Q: The target is a BLUF domain-containing protein from unclassified Alphaproteobacteria, and the binder is a 63-residue minibinder.
Target sequence: MQEDFIQLLYLSNAKPELKQAELDRILEVSRKNNPSRDITGLLVFANGVFIQVLEGPSSEVTNLFETICDDTRHQEVAMLGEYVGQERIFSKWSMGFLQSTFDELTRITDSPNMIGRDDVLSLLSNDETEAVRFLKKFTKYVE
Starting binder sequence: RRVRRARDPEFLEAVAESLRRNARALYREYERNGIDPGEALTLEENEAFADAVLEAIRDLMRQ

Here is the predicted structure of the unmutated complex.
Amino acid sequence: MQEDFIQLLYLSNAKPELKQAELDRILEVSRKNNPSRDITGLLVFANGVFIQVLEGPSSEVTNLFETICDDTRHQEVAMLGEYVGQERIFSKWSMGFLQSTFDELTRITDSPNMIGRDDVLSLLSNDETEAVRFLKKFTKYVE
Amino acid sequence: RRVRRARDPEFLEAVAESLRRNARALYREYERNGIDPGEALTLEENEAFADAVLEAIRDLMRQ
């Protein structure tokens, strides 16, 4: 019948030498490819760590996560949770993005892929899911 | 490129070591390129971030 809707939460360590252009490319590819897969989510980059929620149809999220695990721009991918039957949280964006303001990699604030921080923080203020509660703990580091 | 799950107790300790090692590698990368560490999060702020991540993972595991 209908495929399960899931949310997948993971973290990983970005390569120390990762550049802003590589971040911009990640976001650009996500924005291009995610809509046709019915995937939305939020990517947080802080202190060299990626934290991401992917949500959408189970097969599409799982396939995307496998591709992410093979990506050489980060390492030590740790799946923190997979949640079934949750409602879509990030419906406004194909991929929302938050980045630390103190990391040298975040000094480029005019990236066209960076979305309104206040909008993301407003969504995170709704403490209804495990993934959102996890992400809220890092909001002070992304301001 | 091993995927690890947070439910494994050894995983929590591995994540802790990984996060702290990565924070130190980031500072070494900044130093090698002549970047003043004060232009990034201080070492204290980076360690607090790693601790916050570990605490959040522990909360996920407790339900």
Every structure and every outcome discussed here is computed, not measured. The first variant carries I35L. Binder I35 lies in the loop between the two helices and makes no steady contact with the target. What does the mutation do?

A: Almost nothing: predicted affinity stays level, and the starting design remains the parent. L35 makes no steady contact either. Isoleucine and leucine are equally greasy and the same size, so at a position that hardly meets the target the swap probably has little to act on.

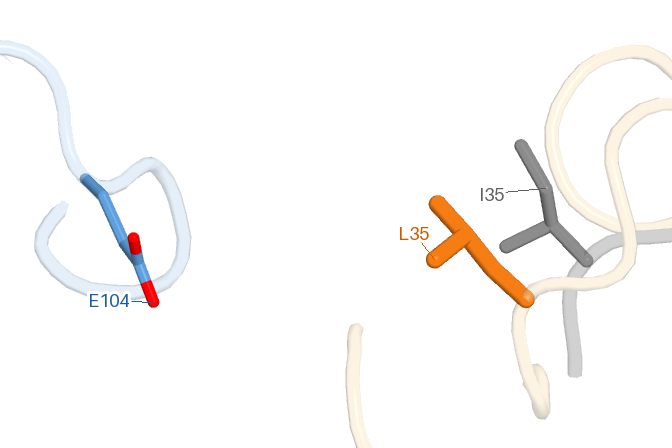
Close-up of I35L near target residue E104, with the old side chain gray, the new one orange and the target's residue blue. The close-ups each come from a single predicted structure, whose polar contacts are dashed; the text goes by what most predictions agree on, which may be fewer bonds.

Q: Next is E29H. Binder E29, on helix 1, rests against the target's P16 and E17, and its negative charge sits close to the like charge of E17. How does the histidine fare?

A: Predicted affinity increases greatly, and E29H is carried forward into the new parent. H29 still lies against P16 and E17. The likely gain is the removal of a negative charge that faced another one. Contacts also appear at the binder's first strand, where V3 reaches the target's V77, and R4 forms a salt bridge with E76 and touches A78.

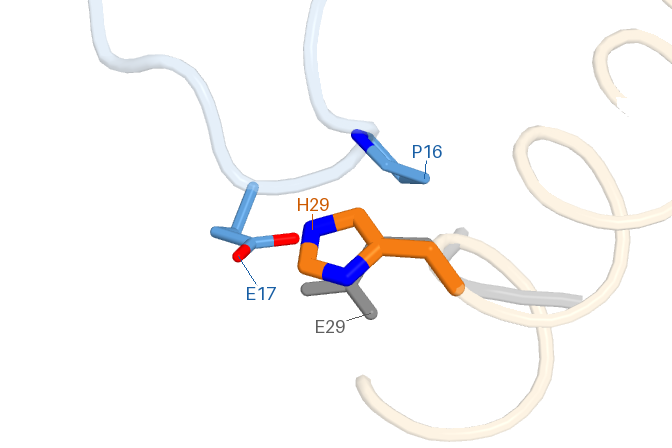
Close-up of E29H beside target residues P16 and E17.

Q: With H29 in the parent, one variant combines L41M, A48N and L60K. L41, in the loop, touches the target's F102. A48, early in helix 2, only grazes Y141. L60, near the end of that helix, packs against L80, E130 and F134. What happens?

A: The variant falls far behind in the prediction, so the parent is unchanged. The model doesn't settle on a reliable pose, which leaves no new contacts to read. K60 would put a charged chain where leucine met the greasy L80 and F134, a plausible problem even with the acidic E130 nearby. With three mutations together, though, the blame can't be assigned.

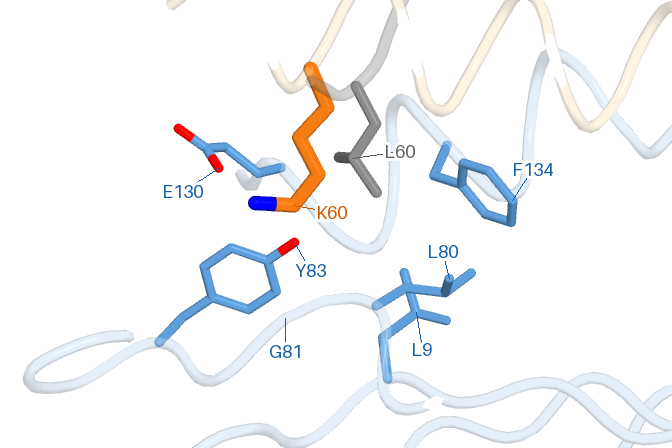
Close-up of L60K, with target residues L80, E130 and F134 among those drawn.

Q: Q63R changes the binder's last residue, a glutamine that lies against the target's E130. Does a positive charge help there?

A: It makes no real difference: the variant and the parent are about even in the prediction, and the parent stays. R63 keeps the contact with E130 and adds a salt bridge to it, but it also comes close to the target's R133, which is positive too. Attraction and repulsion may roughly cancel.

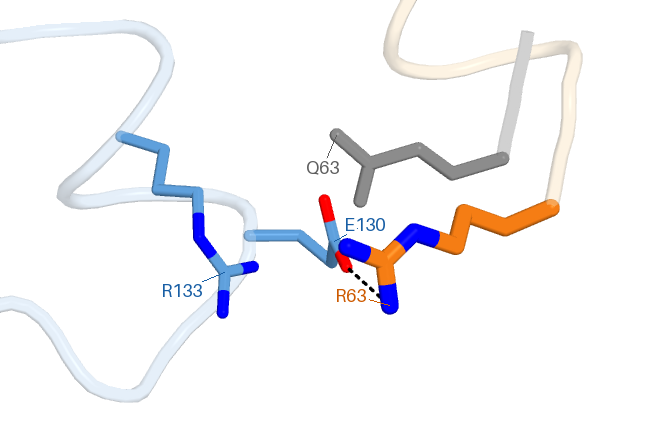
Close-up of Q63R beside target residues E130 and R133.

Q: R5F acts on the first strand of the binder, where R5 packs against the target's M79. Can phenylalanine take over that contact?

A: The calculation strongly disfavors it, and the parent keeps R5. F5 only brushes M79, and nearby V3 loses its contacts with F65, C69 and V77. A large greasy ring apparently can't stand in for the long, charged arginine here.

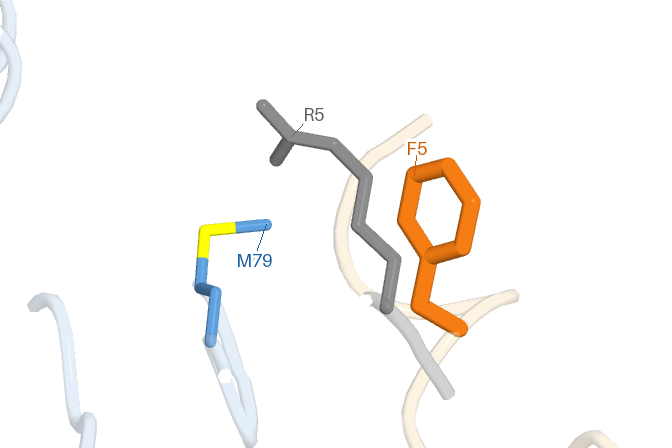
Close-up of R5F beside target residue M79.

Q: A triple variant has R5K, F11Y and H29F. R5 touches M79, F11 on helix 1 packs against A78 and L80, and H29 lies on P16 and E17. What does the prediction say?

A: Predicted affinity decreases greatly, and none of the three is kept. The whole pose shifts. K5 has no steady contact, Y11 only grazes A78 and M79, and V3 again loses F65, C69 and V77. F29 does hold on to P16 and E17, while binder residues A6 and Y30 pick up L80 and L105. One possible factor is that tyrosine brings a polar hydroxyl to a greasy patch, but the mutations can't be separated.

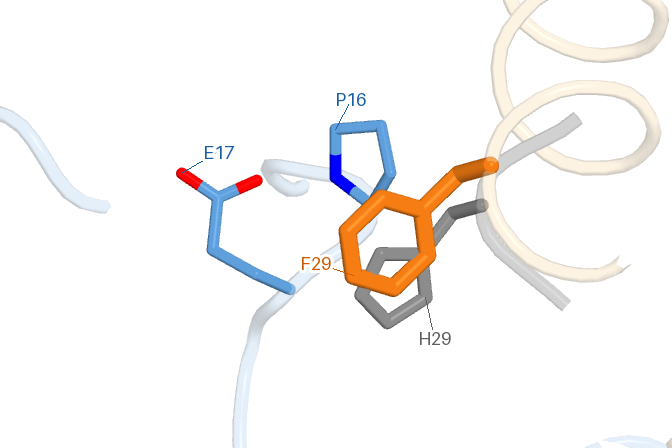
Close-up of H29F beside target residues P16 and E17.

Q: V53I is a small change in the middle of helix 2, where V53 packs against the target's F138. Does one extra carbon matter?

A: The variant comes out behind in the prediction, and V53 stays in the parent. I53 still packs against F138, so the local contact doesn't explain the result. The visible loss is elsewhere, as V3 drops its contacts with F65, C69 and V77. Why a change on helix 2 should go with that is not clear from the contacts.

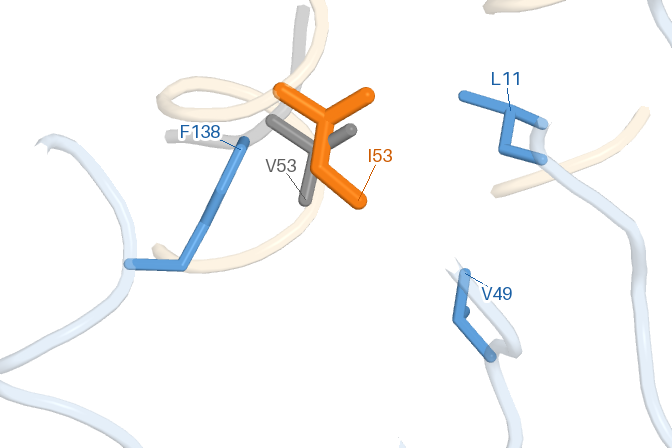
Close-up of V53I near target residues L11, V49 and F138.

Q: Another triple has R1I, L41A and L60I. R1, at the start of the chain, lies against the target's D70, L41 touches F102, and L60 packs against L80, E130 and F134. How does it do?

A: It is disfavored by the calculation, and the parent carries on without these mutations. I1 leaves D70 and just grazes V84, A41 barely reaches F102, and I60 keeps E130 and F134 but loses L80. V3 also gives up C69 and V77, and the salt bridge from R4 to E76 is gone. Losing a positive charge beside D70 may contribute, though the three changes aren't isolated.

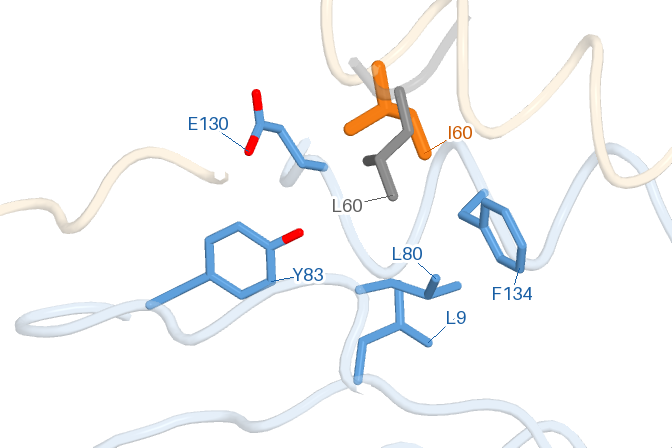
Close-up of L60I, with target residues L80, E130 and F134 among those drawn.

Q: A56E puts a larger, acidic side chain on helix 2, where the small A56 packs against the target's F134. The target's K137 is close by. Does the opposite charge pay off?

A: No, predicted affinity drops sharply, and A56 remains in the parent. No dependable pose emerges, so any pairing with K137 can't be counted on. A likely reason is that a bulkier, charged side chain suits a spot beside phenylalanine poorly.

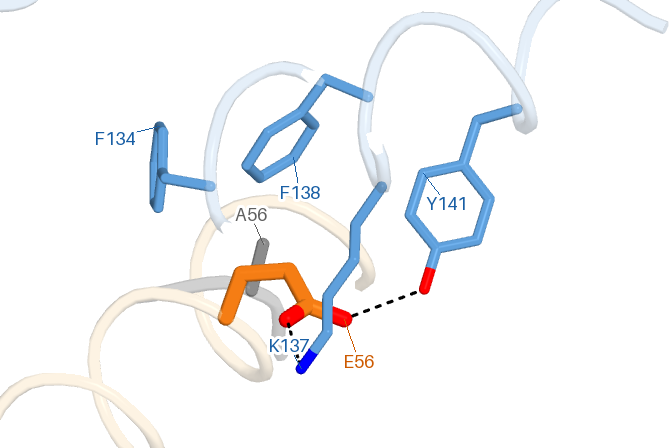
Close-up of A56E near target residues F134, K137 and F138.

Q: F49L stays greasy but gives up the aromatic ring. F49, on helix 2, packs against five target residues: A46, N47, V49, F138 and Y141. Is leucine enough?

A: The calculation strongly disfavors the variant, and the parent keeps F49. The model finds no trustworthy placement for the binder. Leucine is smaller and has no ring, so it probably can't fill the space that phenylalanine shares with all five residues.

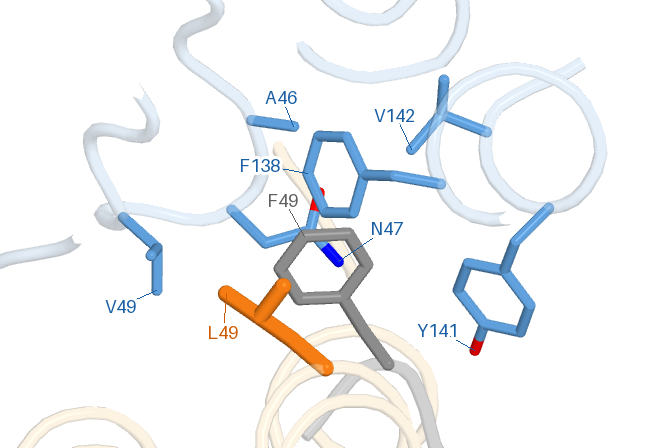
Close-up of F49L, laid onto the earlier design's pose, near target residues A46, N47, V49, F138 and Y141.

Q: R5Q returns to the first strand. R5 packs against M79, and glutamine is polar but shorter and uncharged. What does the prediction make of it?

A: The variant lands far behind the parent, which stays as it was. Its pose is too uncertain to give contacts. Together with R5F, this suggests that neither a greasy ring nor a neutral polar chain replaces arginine at this position, and its charge and length may both matter.

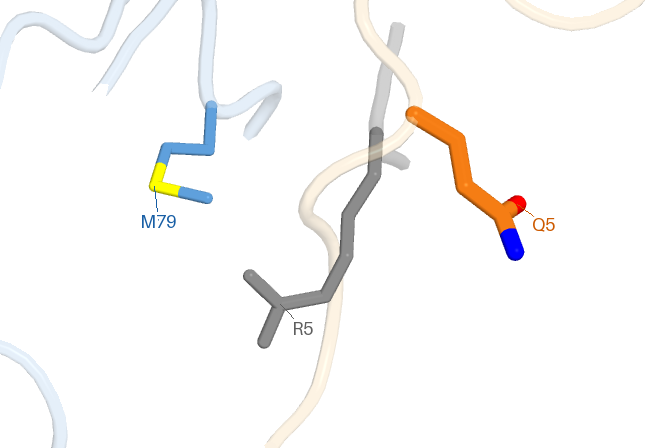
Close-up of R5Q, laid onto the earlier design's pose, beside target residue M79.

Q: R1N tests the first residue alone. R1 lies against the target's D70, and asparagine is polar without the charge. Is that sufficient?

A: Predicted affinity decreases, and R1 is retained. N1 moves away from D70 and merely skims V84. V3 loses C69 and V77, and R4 loses its salt bridge with E76. A positive charge near the acidic D70 is the simplest reading of what R1 offers.

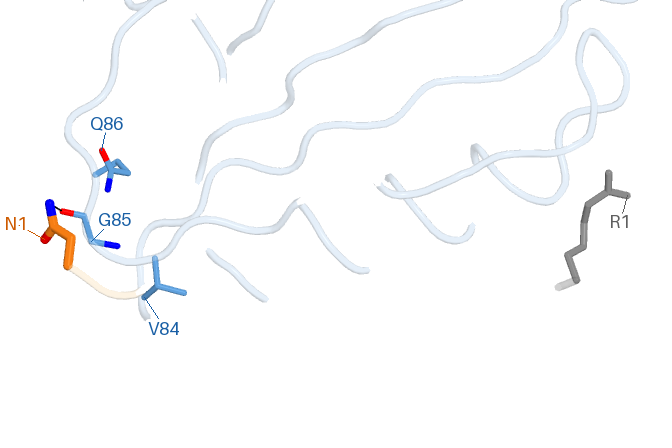
Close-up of R1N near target residues V84, G85 and Q86, with the old binder laid onto the new pose.

Q: The next variant joins R4F, L41S and Q63R. R4, on the first strand, has a salt bridge with E76, touches A78, and pairs backbone to backbone with V77 and M79. L41 touches F102, and Q63 lies against E130. Is giving up R4's charge a mistake?

A: Not in this combination: the variant comes out ahead in the prediction, and all three mutations enter the new parent. F4 loses the salt bridge but packs on E76 and A78 and keeps both backbone pairings. S41 makes a backbone hydrogen bond with F102, and R63 has its salt bridge with E130 while sitting near R133. Q63R made no real difference alone on the earlier parent, so it may not be the main source. Whether R4F or L41S matters more remains open.

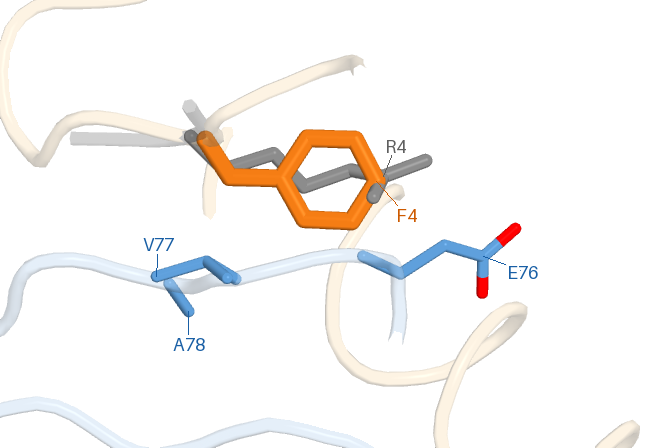
Close-up of R4F near target residues E76, V77 and A78.

Q: On that parent, F11N, N22F and A56L come together. F11 packs against A78 and L80. N22, also on helix 1, touches N13, and its side chain hydrogen-bonds to the backbone of G48. A56 packs against F134, K137 and F138. What follows?

A: Predicted affinity falls a long way, and the parent keeps F11, N22 and A56. No pose is reliable enough to show new contacts. The variant puts a polar side chain on a greasy patch and a greasy one where a hydrogen bond was made, and either swap could hurt. Their shares can't be told apart, nor can that of the bulkier L56.

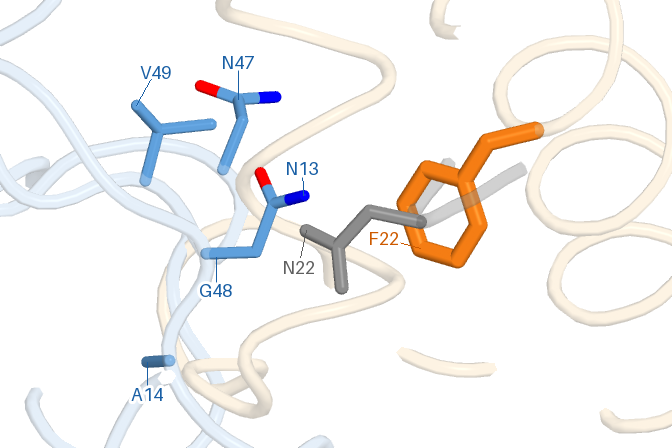
Close-up of N22F, laid onto the earlier design's pose, near target residues N13, N47 and G48.

Q: Three more changes on helix 1 are F11V, V15Y and L26I. F11 packs against A78 and L80, V15 only grazes A78, and L26 touches P16. Does a tyrosine at 15 find more to hold?

A: It does, yet the variant is strongly disfavored by the calculation and the parent stands. Y15 packs against L11, E76 and A78 and hydrogen-bonds to the backbone of E76, and I26 keeps P16. Against that, V11 has no steady contact, S18 loses N13 and E76, and L19 loses V49. Valine is probably too small to cover what F11 covered, but the three mutations aren't separated.

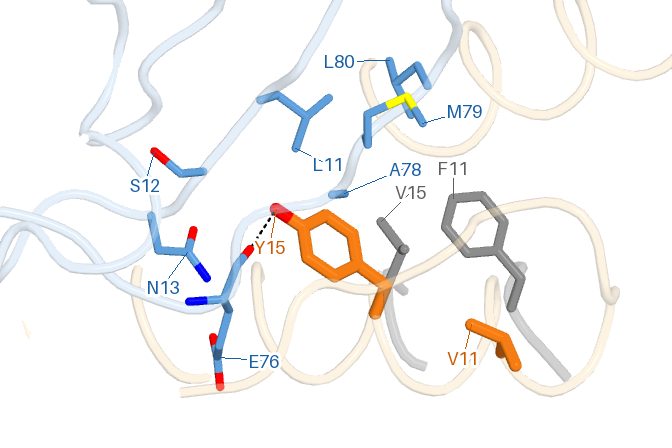
Close-up of V15Y and F11V near target residues L11, E76, A78 and L80.

Q: A40V, N46L and V53I are combined next. A40, in the loop, barely meets F102 and E104. N46, at the start of helix 2, hydrogen-bonds to the target's N47, and V53 packs against F138. V53I came out behind when it was alone. What about now?

A: This time predicted affinity increases, and all three mutations join the parent. V40 packs against E104, L46 trades its hydrogen bond for packing on N47, and I53 touches V49 as well as F138. H29 gains a hydrogen bond to E104 and S41 one to N47, while L19 loses V49 and L60 loses F134. Larger greasy side chains may simply cover more of the target here. The group result doesn't show that V53I helps by itself, since both its partners and the parent differ from before.

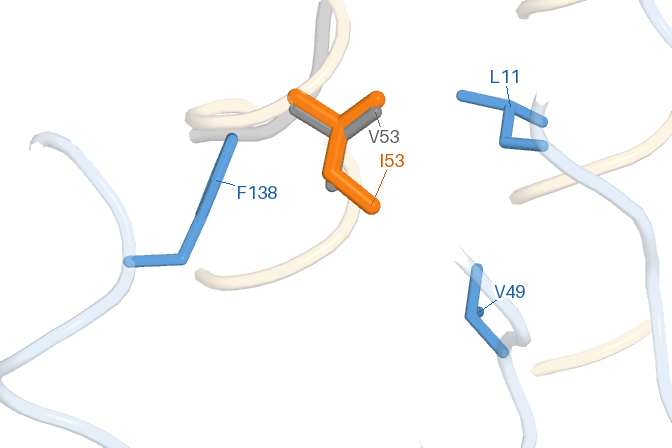
Close-up of V53I near target residues L11, V49 and F138.

Q: V3N replaces a greasy residue on the first strand with a polar one. V3 packs against the target's C69. Does the polarity cost anything?

A: Not noticeably: the two designs are about equal in the prediction, and the parent keeps V3. N3 leaves C69, packs against V77 and hydrogen-bonds to its backbone. In exchange, R2 loses its backbone pairing with V77, and E39 loses its contact with R107. Gains and losses may offset each other.

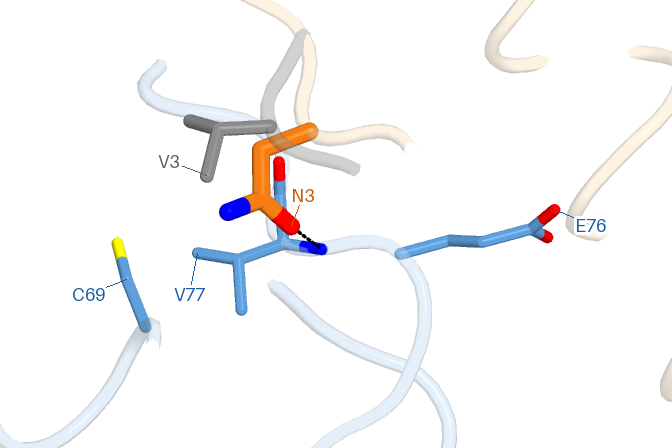
Close-up of V3N near target residues C69, E76 and V77.

Q: S41P changes the loop residue that hydrogen-bonds to the target's N47. Proline lacks serine's hydroxyl. Does the loop suffer?

A: Predicted affinity is essentially unchanged, so the parent still has S41. P41 packs against F102 instead of bonding to N47. The hydrogen bond from H29 to E104 and the contact of I35 with E104 both disappear. One kind of contact seems to have been exchanged for another, with no clear net effect.

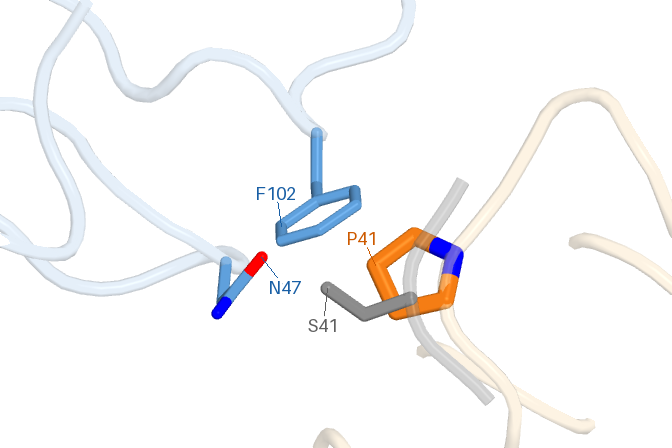
Close-up of S41P near target residues N47 and F102.

Q: Which design is the best overall, and what has changed in it?

A: It is the variant that added A40V, N46L and V53I. It also carries E29H, R4F, L41S and Q63R, and its predicted affinity is far above that of the starting design. The model is confident about its interface, though whether it really binds is unknown.
Final binder sequence: RRVFRARDPEFLEAVAESLRRNARALYRHYERNGIDPGEVSTLEELEAFADAILEAIRDLMRR

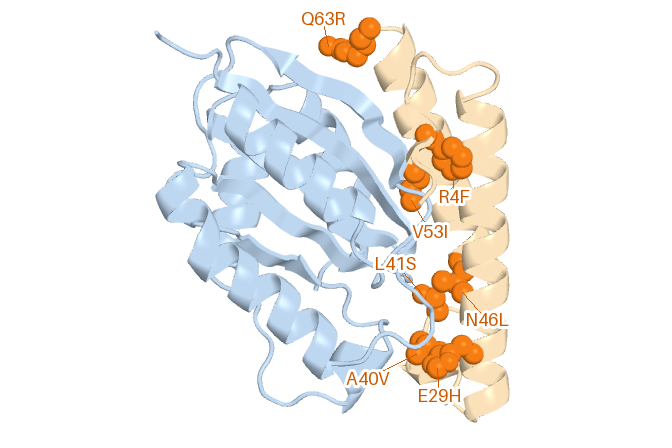
The whole final complex, with the target pale blue, the binder pale orange, and the side chains that differ from the start shown as orange spheres.

Q: So what does this target want from a binder?

A: The predictions favor a greasy core with charges placed around it. On helix 2, position 49 calls for phenylalanine, which reaches A46, N47, V49, F138 and Y141; leucine alone there fares far worse. Position 56 favors a small residue such as alanine beside F134 and F138. Glutamate alone does badly, and leucine appears only in a failing group. On helix 1, phenylalanine at 11 suits A78 and L80. Tyrosine, asparagine and valine all occur in losing variants, but always with other mutations, so that preference is likely rather than shown. The same doubt covers leucine at 60, where lysine and isoleucine were tried only in groups.

Q: And the charged and polar positions?

A: Arginine is favored at 1, near D70, and at 5, where phenylalanine and glutamine each fail alone; in the final model R5 forms a salt bridge with E66. At 29, near E17, a negative charge is best avoided, and histidine is much preferred to glutamate. N22 makes a hydrogen bond to the backbone of G48 that seems worth keeping, though its only replacement came in a group. R21 pairs with E76 and D59 with K137, but neither was varied, so their importance is untested.

Q: Where is there room to change things?

A: Positions 3, 35, 41 and 63 each tolerate at least one swap with little predicted effect: V3N, I35L, S41P and Q63R. Phenylalanine at 4, valine at 40 and leucine at 46 belong to favored groups, so they are reasonable choices without proof of their separate worth. Isoleucine at 53 depends on context, behind alone and ahead in company. The broader lesson is to match side chains to their neighbors: greasy and well-sized against the phenylalanines and L80, positive near D70 and E66, and never acidic beside E17. Added contacts alone are no guarantee, as the tyrosine at 15 shows.